# A nanobody against an Arm DNA-binding domain-containing protein from Bacteroidaceae

The target is an Arm DNA-binding domain-containing protein from Bacteroidaceae; the sequence shown may be one domain of it.

Target sequence: MKSTFRVLFFLKRDKVKKNGNMPIMARITIDGKLAQFNTKLEINPKNWSAKTGKVNGRGAEFTRMNEMLDSIKATLHRHYQTILERDSYVTAEKVRNVFLGKEEKAKTLLQVFSQHNEQYKRGEIYQYIDNYCYLCG

Starting nanobody, numbered sequentially along the chain: QVKLQESGGGLVQPGESLTLSCAVSVRITSDNLLGWYRQAPGKQREMVASIGGGGSTTYLDSVKGRFTVSRDNTKNTVKLQMNSLKPEDTAIYYCNAQIAEGNQIDDYWGQGTQVTVSS

Backbone model:
């Protein structure tokens, strides 16, 4: 059986924030059905490549943002495979909901850890890892 | 440029029906997410109904069972059948299309059509 799975990142261009940044959205497509969610990441459109669906700015902060996007895509793909294997059926909505449920737990743990963490960091950094929640390290 | 044109709004009594229609100026494909949003005075714009290329639909809870979204890719149209209308459905209704071109996805909006349900 042929099953298609695709993740695309794009900017929500009609929702410009006060600092000029636009939210980065994710679209999951499975067998022609769609689900979308807000990654909670944002970027100035000058540093975004629509062709690649990636950040194209120079520097460590942009490199890390691309690593976070890659991590999101990898995690979504793992959920897709796990659900398909378990249930013999998978929808984009299910993959999104599983990801958002685990991402909610990861945010809670990161909030606790950031209260105890004295490390200096620019911007917010989340690492989306299946079954894990910790700062990149 | 992509243009969306709504029609079918108007003034109706509670319990009556309206059909909104939206003509899209470009060919709509299975990669396009189409739908209807509404905005009442003093409130934020909210999604009412959406329909994907595979026919998958999503509805605002308060309109489920009363509203039906449909699309016709050969006529480049999306419709919203609104039955059992209530005064709280009064709003400007906007057609929305998310049109994908390669790795770009952009939202396009119509001008809006007024739906008024008298109390």
């Amino acid at each position: 059986m042929k099953s298609t799975f695709r993740v695309l990142f794009f900017l929500k261009r009609d929702k410009v924030k006060k600092n000029g940044n636009m939210p980065i959205m994710a679209r999951i497509t499975i067998d022609g059905k769609l689900a979308q969610f807000n990654t909670k990441l944002e970027i100035n459109p000058k540093n975004w490549s629509a062709k690649t669906g990636k950040v194209n700015g120079r520097g460590a902060e942009f490199t890390r943002m691309n690593e976070m996007l890659d991590s999101i895509k990898a995690t979504l793909h793992r959920h897709y495979q796990t659900i398909l294997e378990r249930d013999s059926y998978v929808t984009a909505e299910k993959v999104r909901n599983v990801f958002l449920g685990k991402e909610e737990k990861a945010k809670t743990l990161l909030q606790v850890f950031s209260q105890h963490n004295e490390q200096y960091k620019r911007g917010e950094i989340y690492q989306y890892i299946d079954n894990y929640c910790y700062l990149c390290g | 440029q992509v243009k969306l044109q709504e029609s079918g709004g108007g003034l109706v009594q509670p319990g009556e029906s309206l059909t909104l229609s939206c003509a899209v100026s470009v060919r709509i494909t299975s990669d396009n997410l189409l739908g209807w949003y509404r905005q009442a005075p003093g409130k934020q714009r909210e999604m009412v109904a959406s329909i994907g290329g595979g026919g998958s639909t999503t509805y605002l809870d308060s309109v489920k069972g009363r509203f039906t979204v449909s699309r016709d890719n050969t006529k480049n149209t999306v419709k919203l059948q609104m039955n059992s209308l209530k005064p709280e459905d009064t709003a400007i209704y906007y057609c929305n299309a998310q049109i994908a071109e390669g790795n770009q996805i952009d939202d396009y909006w119509g001008q809006g059509t007024q739906v008024t349900v008298s109390s």

Everything reported here, structures and outcomes alike, was computed by a model and not measured in an experiment.

## 1. Ile105Met

The predicted effect of Ile105Met on binding was strongly detrimental, so the starting design stayed the current lead. Binder Ile105 sits in CDR3, where it packed against target Leu8, Phe10 and Arg27. With Met105 the model did not settle on a trustworthy interface, so the new contacts are unknown. Both side chains are hydrophobic, so greasiness alone was evidently not enough; the longer, more flexible methionine probably suited this spot less well than the compact, branched isoleucine.

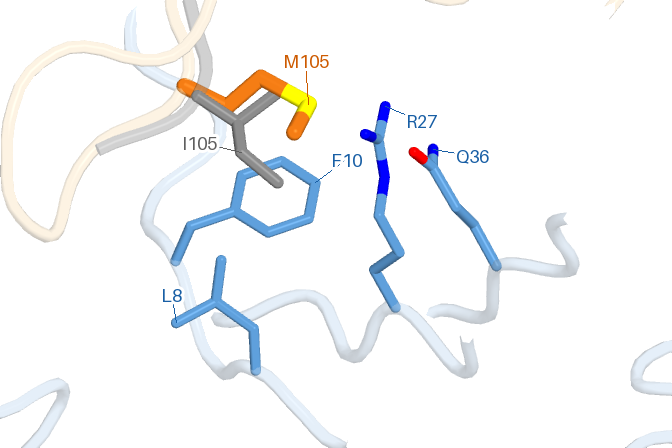
Close-up of Ile105Met laid onto the earlier design's pose, with the old side chain in gray, the new one in orange and target Leu8, Phe10, Arg27 and Gln36 in blue. Only one of the repeated predictions is pictured each time, with dashes for its possible hydrogen bonds; the text goes by what most predictions agree on, which may be fewer bonds.

## 2. Asp31Tyr

If Asp31Tyr was applied to the binder, binding was predicted to go down by a large margin, and the mutation was dropped. Asp31 lies in CDR1, and its backbone hydrogen-bonded to target Arg27. No reliable placement emerged for Tyr31. Since the recorded bond came from the backbone, which every residue has, the likelier problem was the bulk of the tyrosine ring, perhaps along with the loss of a negative charge near an arginine.

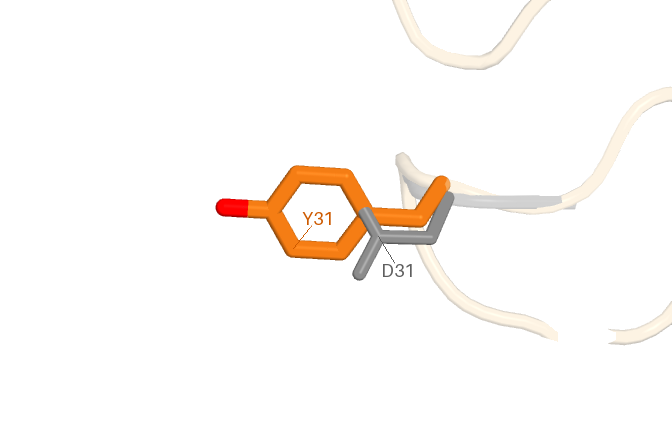
Close-up of Asp31Tyr laid onto the earlier design's pose, with no target residue close enough to be drawn.

## 3. Ile105Glu and Asp106Ser

Consider Ile105Glu together with Asp106Ser. Relative to the current lead, the predicted affinity of this binder for the target was greatly lowered, and neither mutation was kept. These CDR3 neighbors did different jobs: Ile105 packed on target Leu8, Phe10 and Arg27, while Asp106 formed a salt bridge with target Arg13. The variant's own contacts could not be modelled with confidence. A charged glutamate was probably a poor replacement for a hydrophobic side chain beside Leu8 and Phe10, but the two mutations were not separated.

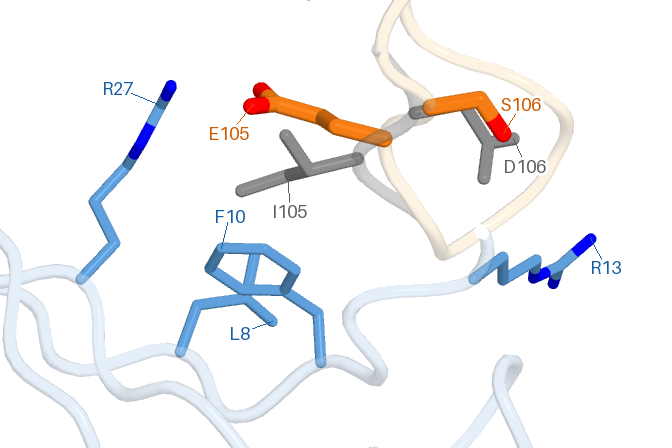
Close-up of Ile105Glu and Asp106Ser laid onto the earlier design's pose, with target Leu8, Phe10, Arg13 and Arg27.

## 4. Ser56Ile, Gln104Glu and Asp107Glu

For the variant with Ser56Ile, Gln104Glu and Asp107Glu, predicted target affinity was similar to that of the current lead, which therefore stayed in place. In CDR2, Ser56 had no steady contact, and Ile56 only grazed target Leu34. In CDR3, Glu104 packed on target Ala50 and Lys51, where Gln104 had made only slight contact with Arg13 and Ala50. Glu107 kept Asp107's salt bridge to target Lys12, close to the like-charged Asp14.

Elsewhere, Tyr37 gained a hydrogen bond to Lys12, the backbone of Arg45 gained one to Lys15, and Gln98 packed on Phe10. In exchange, Asn103 lost its hydrogen bond to the backbone of Lys51, and Asp106 its salt bridge with Arg13. The gains and losses may roughly have cancelled.

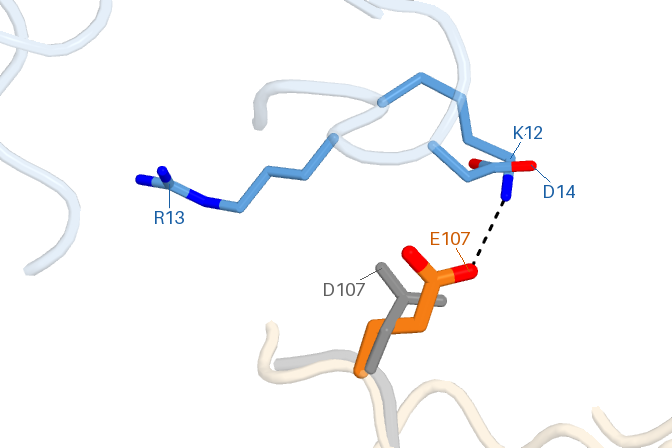
Close-up of Asp107Glu, with the old binder laid onto the new pose and target Lys12, Arg13 and Asp14 drawn.

## 5. Gly54Trp, Ser56Ile and Asn103Asp

It was the variant with Gly54Trp, Ser56Ile and Asn103Asp whose binding was assessed here, and that binding was predicted to be far weaker than that of the current lead. All three mutations were discarded. In CDR2, Gly54 had lightly touched target Gly32 and Ser56 had no steady contact. In CDR3, Asn103 packed on target Leu8 and Lys51, and its side chain hydrogen-bonded to the backbone of Lys51. None of the new side chains could be placed dependably. Exchanging glycine for tryptophan adds a great deal of bulk, which may have been hard to accommodate, but the trial cannot say which mutation did the harm.

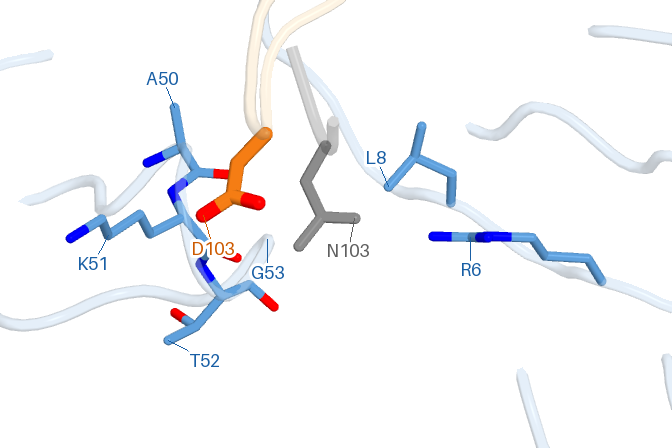
Close-up of Asn103Asp laid onto the earlier design's pose, with target Arg6, Leu8, Ala50, Lys51, Thr52 and Gly53.

## 6. Asp31Ile

As a variant of the current lead, Asp31Ile was predicted to be a much weaker binder of the target, and Asp31 was retained. This CDR1 residue still offered its backbone hydrogen bond to target Arg27. For Ile31 the model gave no dependable contacts. Isoleucine is bulkier than aspartate and has no polar group in its side chain, and either change may have counted against it near Arg27.

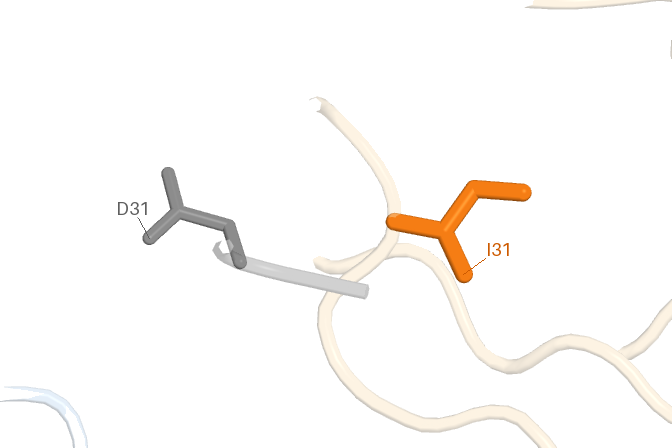
Close-up of Asp31Ile laid onto the earlier design's pose, with no target residue close enough to be drawn.

## 7. Asp106Lys

The effect of Asp106Lys on binding was predicted to be severely detrimental, and the mutation was not carried forward. In CDR3, Asp106 formed a salt bridge with target Arg13. Lysine reverses the charge, so repulsion from Arg13 is a likely cause, although the variant's interface was too uncertain to show it.

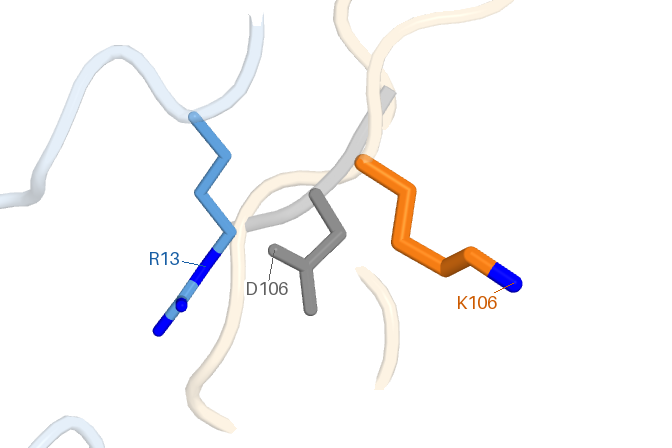
Close-up of Asp106Lys, with target Arg13.

## 8. Gly53Tyr, Gln104Met and Ile105Val

If Gly53Tyr, Gln104Met and Ile105Val were applied to the binder together, binding was predicted to go down steeply; none was kept. Gly53, in CDR2, had no steady target contact. In CDR3, Gln104 brushed target Arg13 and Ala50, while Ile105 packed on Leu8, Phe10 and Arg27. The replacements had no trustworthy placement. Valine is slightly smaller than isoleucine and may have filled its place less well, but the other two mutations could equally be to blame.

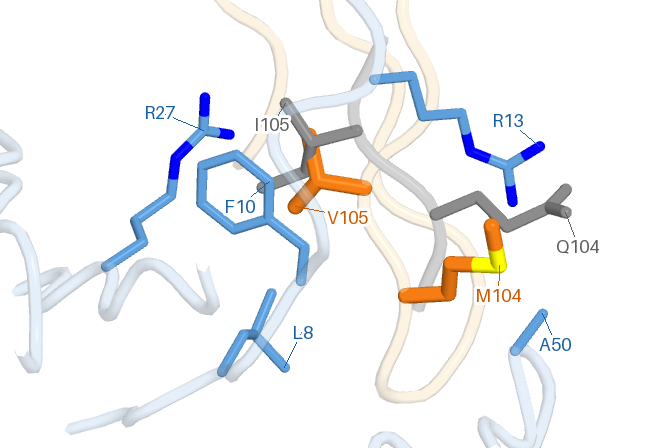
Close-up of Ile105Val and Gln104Met, with target Leu8, Phe10, Arg13, Arg27 and Ala50.

## 9. Thr58Asp, Ala100Glu and Asp107Glu

Consider Thr58Asp, Ala100Glu and Asp107Glu. Relative to the current lead, the predicted affinity of this binder for the target was raised, and the variant became the new lead with all three mutations. Thr58 in CDR2 and Ala100 in CDR3 had made no steady contact. Asp58 formed a salt bridge with target Arg96, while Glu100 formed salt bridges with Arg6 and Arg27 and packed on Leu8. Glu107 kept the salt bridge to Lys12 and also packed on it, still near the like-charged Asp14.

Around them, Arg45's backbone hydrogen-bonded to Lys15, Gln98 packed on Phe10 and Trp109 packed on Asp14. Asn103's hydrogen bond to the backbone of Lys51 and Asp106's salt bridge with Arg13 were lost. New acidic groups facing target arginines probably helped, though the share of each mutation is unknown.

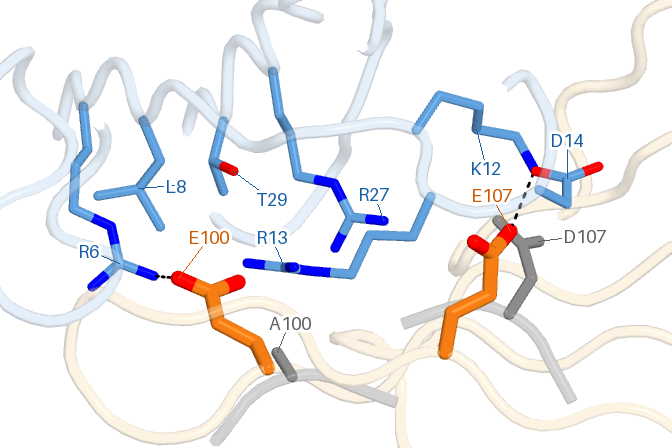
Close-up of Asp107Glu and Ala100Glu, with target Arg6, Leu8, Lys12, Arg13, Asp14, Arg27 and Thr29.

## 10. Asp31Trp, Glu100Thr and Glu107Asp

For the variant with Asp31Trp, Glu100Thr and Glu107Asp, predicted target affinity was far lower than that of the current lead, which was left unchanged. In that lead, CDR1 Asp31 made only slight contact with target Arg27 and Leu34. In CDR3, Glu100 bridged to Arg6 and Arg27, and Glu107 to Lys12. The new contacts could not be determined. Threonine carries no charge to pair with the two arginines, a plausible loss, but bulky Trp31 arrived at the same time and the effects cannot be divided.

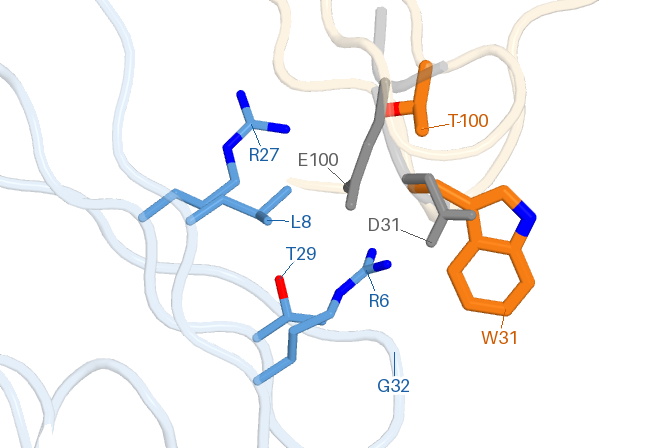
Close-up of Asp31Trp and Glu100Thr laid onto the earlier design's pose, with target Arg6, Leu8, Arg27, Thr29 and Gly32.

## 11. Asp31Ser

It was the Asp31Ser variant whose binding was assessed here, and that binding was predicted to be on par with that of the current lead. The lead kept Asp31. Both the old and the new CDR1 side chain made only light contact with target Arg27 and Leu34. Serine is small and polar, which probably explains why it was tolerated.

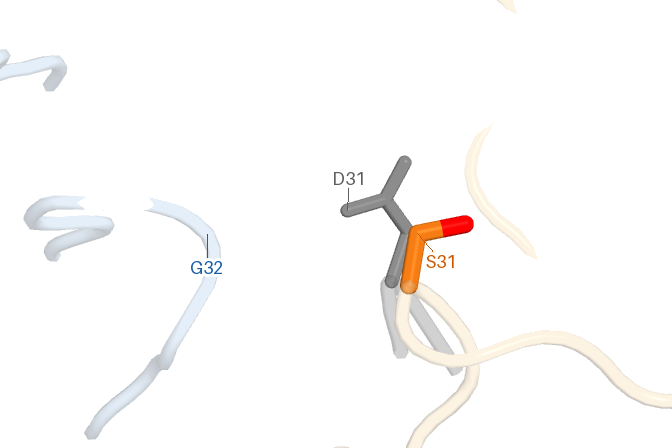
Close-up of Asp31Ser, with target Gly32.

## 12. Gln98Trp

As a variant of the current lead, Gln98Trp was predicted to be a far weaker binder of the target, so Gln98 stayed. This CDR3 residue packed on target Phe10 and hydrogen-bonded to Arg27 and Gln36. Trp98 had no reliably modelled contacts. Tryptophan is aromatic, but it is much larger and lacks glutamine's amide, so it probably could not replace that pair of hydrogen bonds.

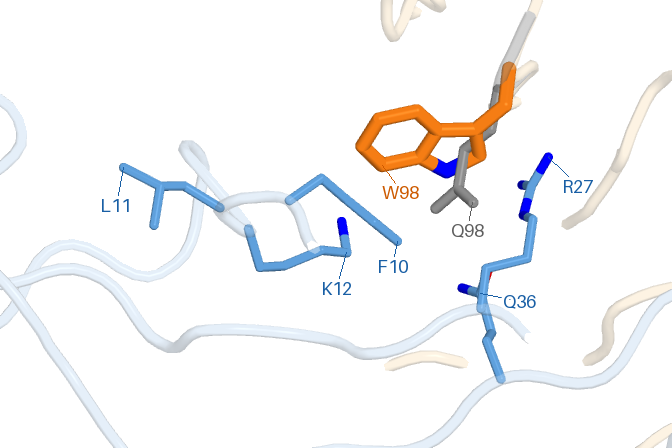
Close-up of Gln98Trp laid onto the earlier design's pose, with target Phe10, Leu11, Lys12, Arg27 and Gln36.

## 13. Ile28Leu and Asn103Lys

The effect of Ile28Leu and Asn103Lys on binding was predicted to be favorable, and both mutations entered the new lead. Residue 28, in CDR1, made no steady target contact before or after. In CDR3, Asn103 had only skimmed target Leu8, Ala50 and Lys51, whereas Lys103 packed on Leu8, perhaps through the hydrophobic part of its long side chain. Asp31 also gained a salt bridge with target Arg6. The two mutations were not tested apart.

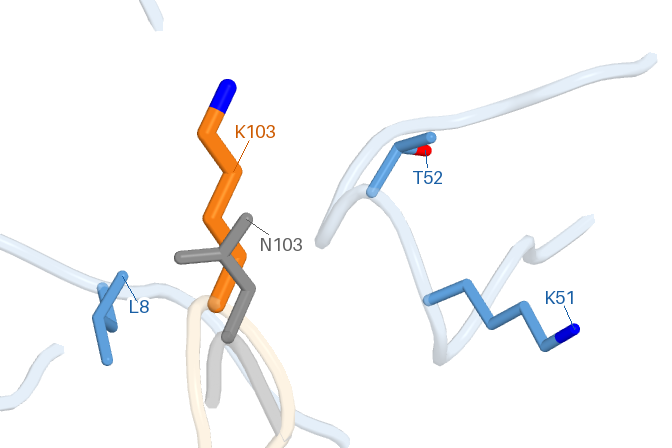
Close-up of Asn103Lys, with target Leu8, Lys51 and Thr52.

## 14. Asn32Asp

If Asn32Asp was applied to the binder, binding was predicted to go up, and the mutation was carried into the new lead. Residue 32 is in CDR1 and had no steady target contact as either asparagine or aspartate. The contacts therefore do not explain the gain. An added negative charge might favor a target surface rich in arginine and lysine, but that is only a possibility.

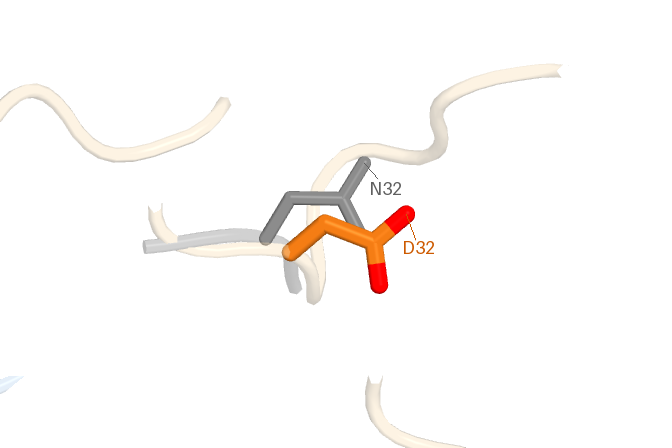
Close-up of Asn32Asp, with no target residue close enough to be drawn.

## 15. Ser30Trp, Gln104Leu and Ile105Val

Consider Ser30Trp, Gln104Leu and Ile105Val. Relative to the current lead, the predicted affinity of this binder for the target was greatly lowered, and all three mutations were rejected. CDR1 Ser30 had lightly touched target Gly32. In CDR3, Gln104 packed on Ala50 and Lys51, and Ile105 on Leu8, Phe10 and Arg27. The variant's interface remained unresolved. The bulk of Trp30 or the smaller Val105 could have contributed, but nothing here isolates either one.

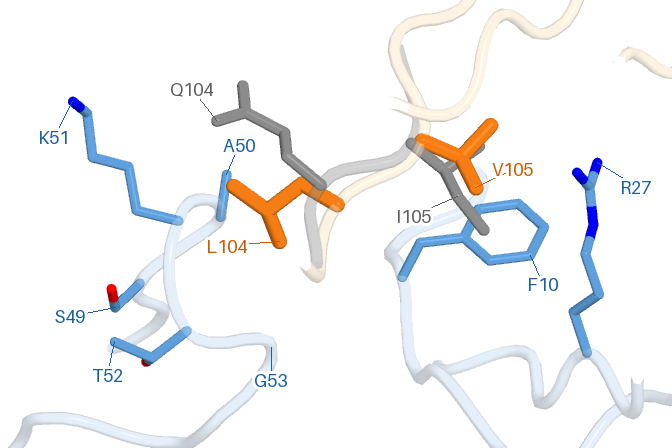
Close-up of Ile105Val and Gln104Leu laid onto the earlier design's pose, with target Phe10, Arg27, Ser49, Ala50, Lys51, Thr52 and Gly53.

## 16. Glu100Gly and Glu107Gln

For the variant with Glu100Gly and Glu107Gln, predicted target affinity was much lower than that of the current lead, and neither mutation was adopted. Both residues are in CDR3. Glu100 held salt bridges with target Arg6 and Arg27 and packed on Leu8; Glu107 packed on Lys12 and formed a salt bridge with it. No dependable contacts were modelled for the replacements. Both mutations removed a negative charge facing basic residues, which probably cost binding, in proportions the trial cannot reveal.

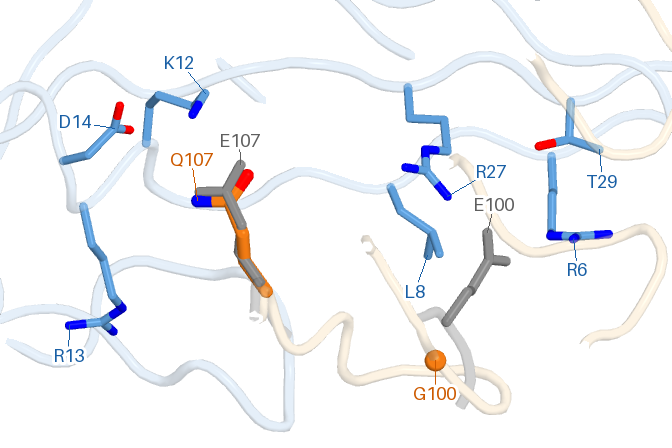
Close-up of Glu107Gln and Glu100Gly laid onto the earlier design's pose, with target Arg6, Leu8, Lys12, Arg13, Asp14, Arg27 and Thr29.

## The best design

The best design overall was the Asn32Asp variant, which combined Ile28Leu, Asn32Asp, Thr58Asp, Ala100Glu, Asn103Lys and Asp107Glu. It was predicted to bind far better than the starting design, through a confidently modelled interface.

Final nanobody: QVKLQESGGGLVQPGESLTLSCAVSVRLTSDDLLGWYRQAPGKQREMVASIGGGGSTDYLDSVKGRFTVSRDNTKNTVKLQMNSLKPEDTAIYYCNAQIEEGKQIDEYWGQGTQVTVSS

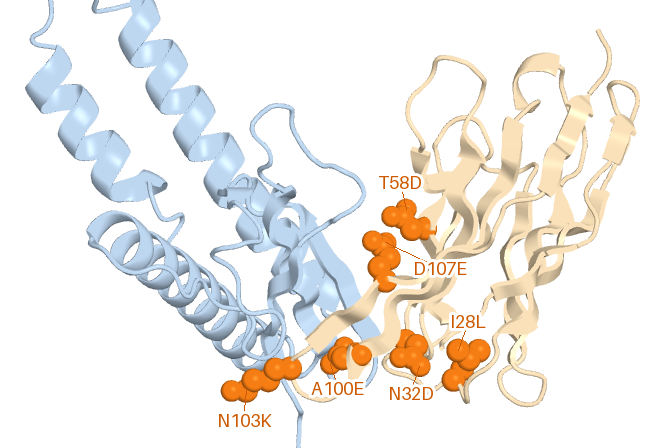
The whole final complex, with the target in pale blue, the binder in pale orange and the side chains that differ from the start as orange spheres.

## What this target wants from a binder

The predictions favored a CDR3 that combines acidic, polar and hydrophobic side chains. Position 105 calls for isoleucine against target Leu8, Phe10 and Arg27: methionine alone was costly, and glutamate and valine appeared only in failing combinations. Position 98 favors glutamine, which can hydrogen-bond to Arg27 and Gln36 while packing on Phe10; tryptophan did not substitute.

Acidic residues suit the basic parts of the surface. Glutamate at 100 can pair with Arg6 and Arg27, and an acid at 107 with Lys12. Support for both is good but shared, since their mutations were always tested in company. At 106, lysine is best avoided near Arg13. The aspartate's salt bridge there seems dispensable, because it was absent from the variant that first improved on the start.

At position 31, small and polar is the safer choice: aspartate and serine scored alike in one lead, while tyrosine and isoleucine were poor in the starting design. Lysine at 103 may help by packing on Leu8, though it arrived with Ile28Leu. Aspartate at 32 was favored on its own, for reasons the contacts leave open. Large aromatic residues at 30, 53 and 54 appeared only in failing combinations, so they merit caution, not a firm ban.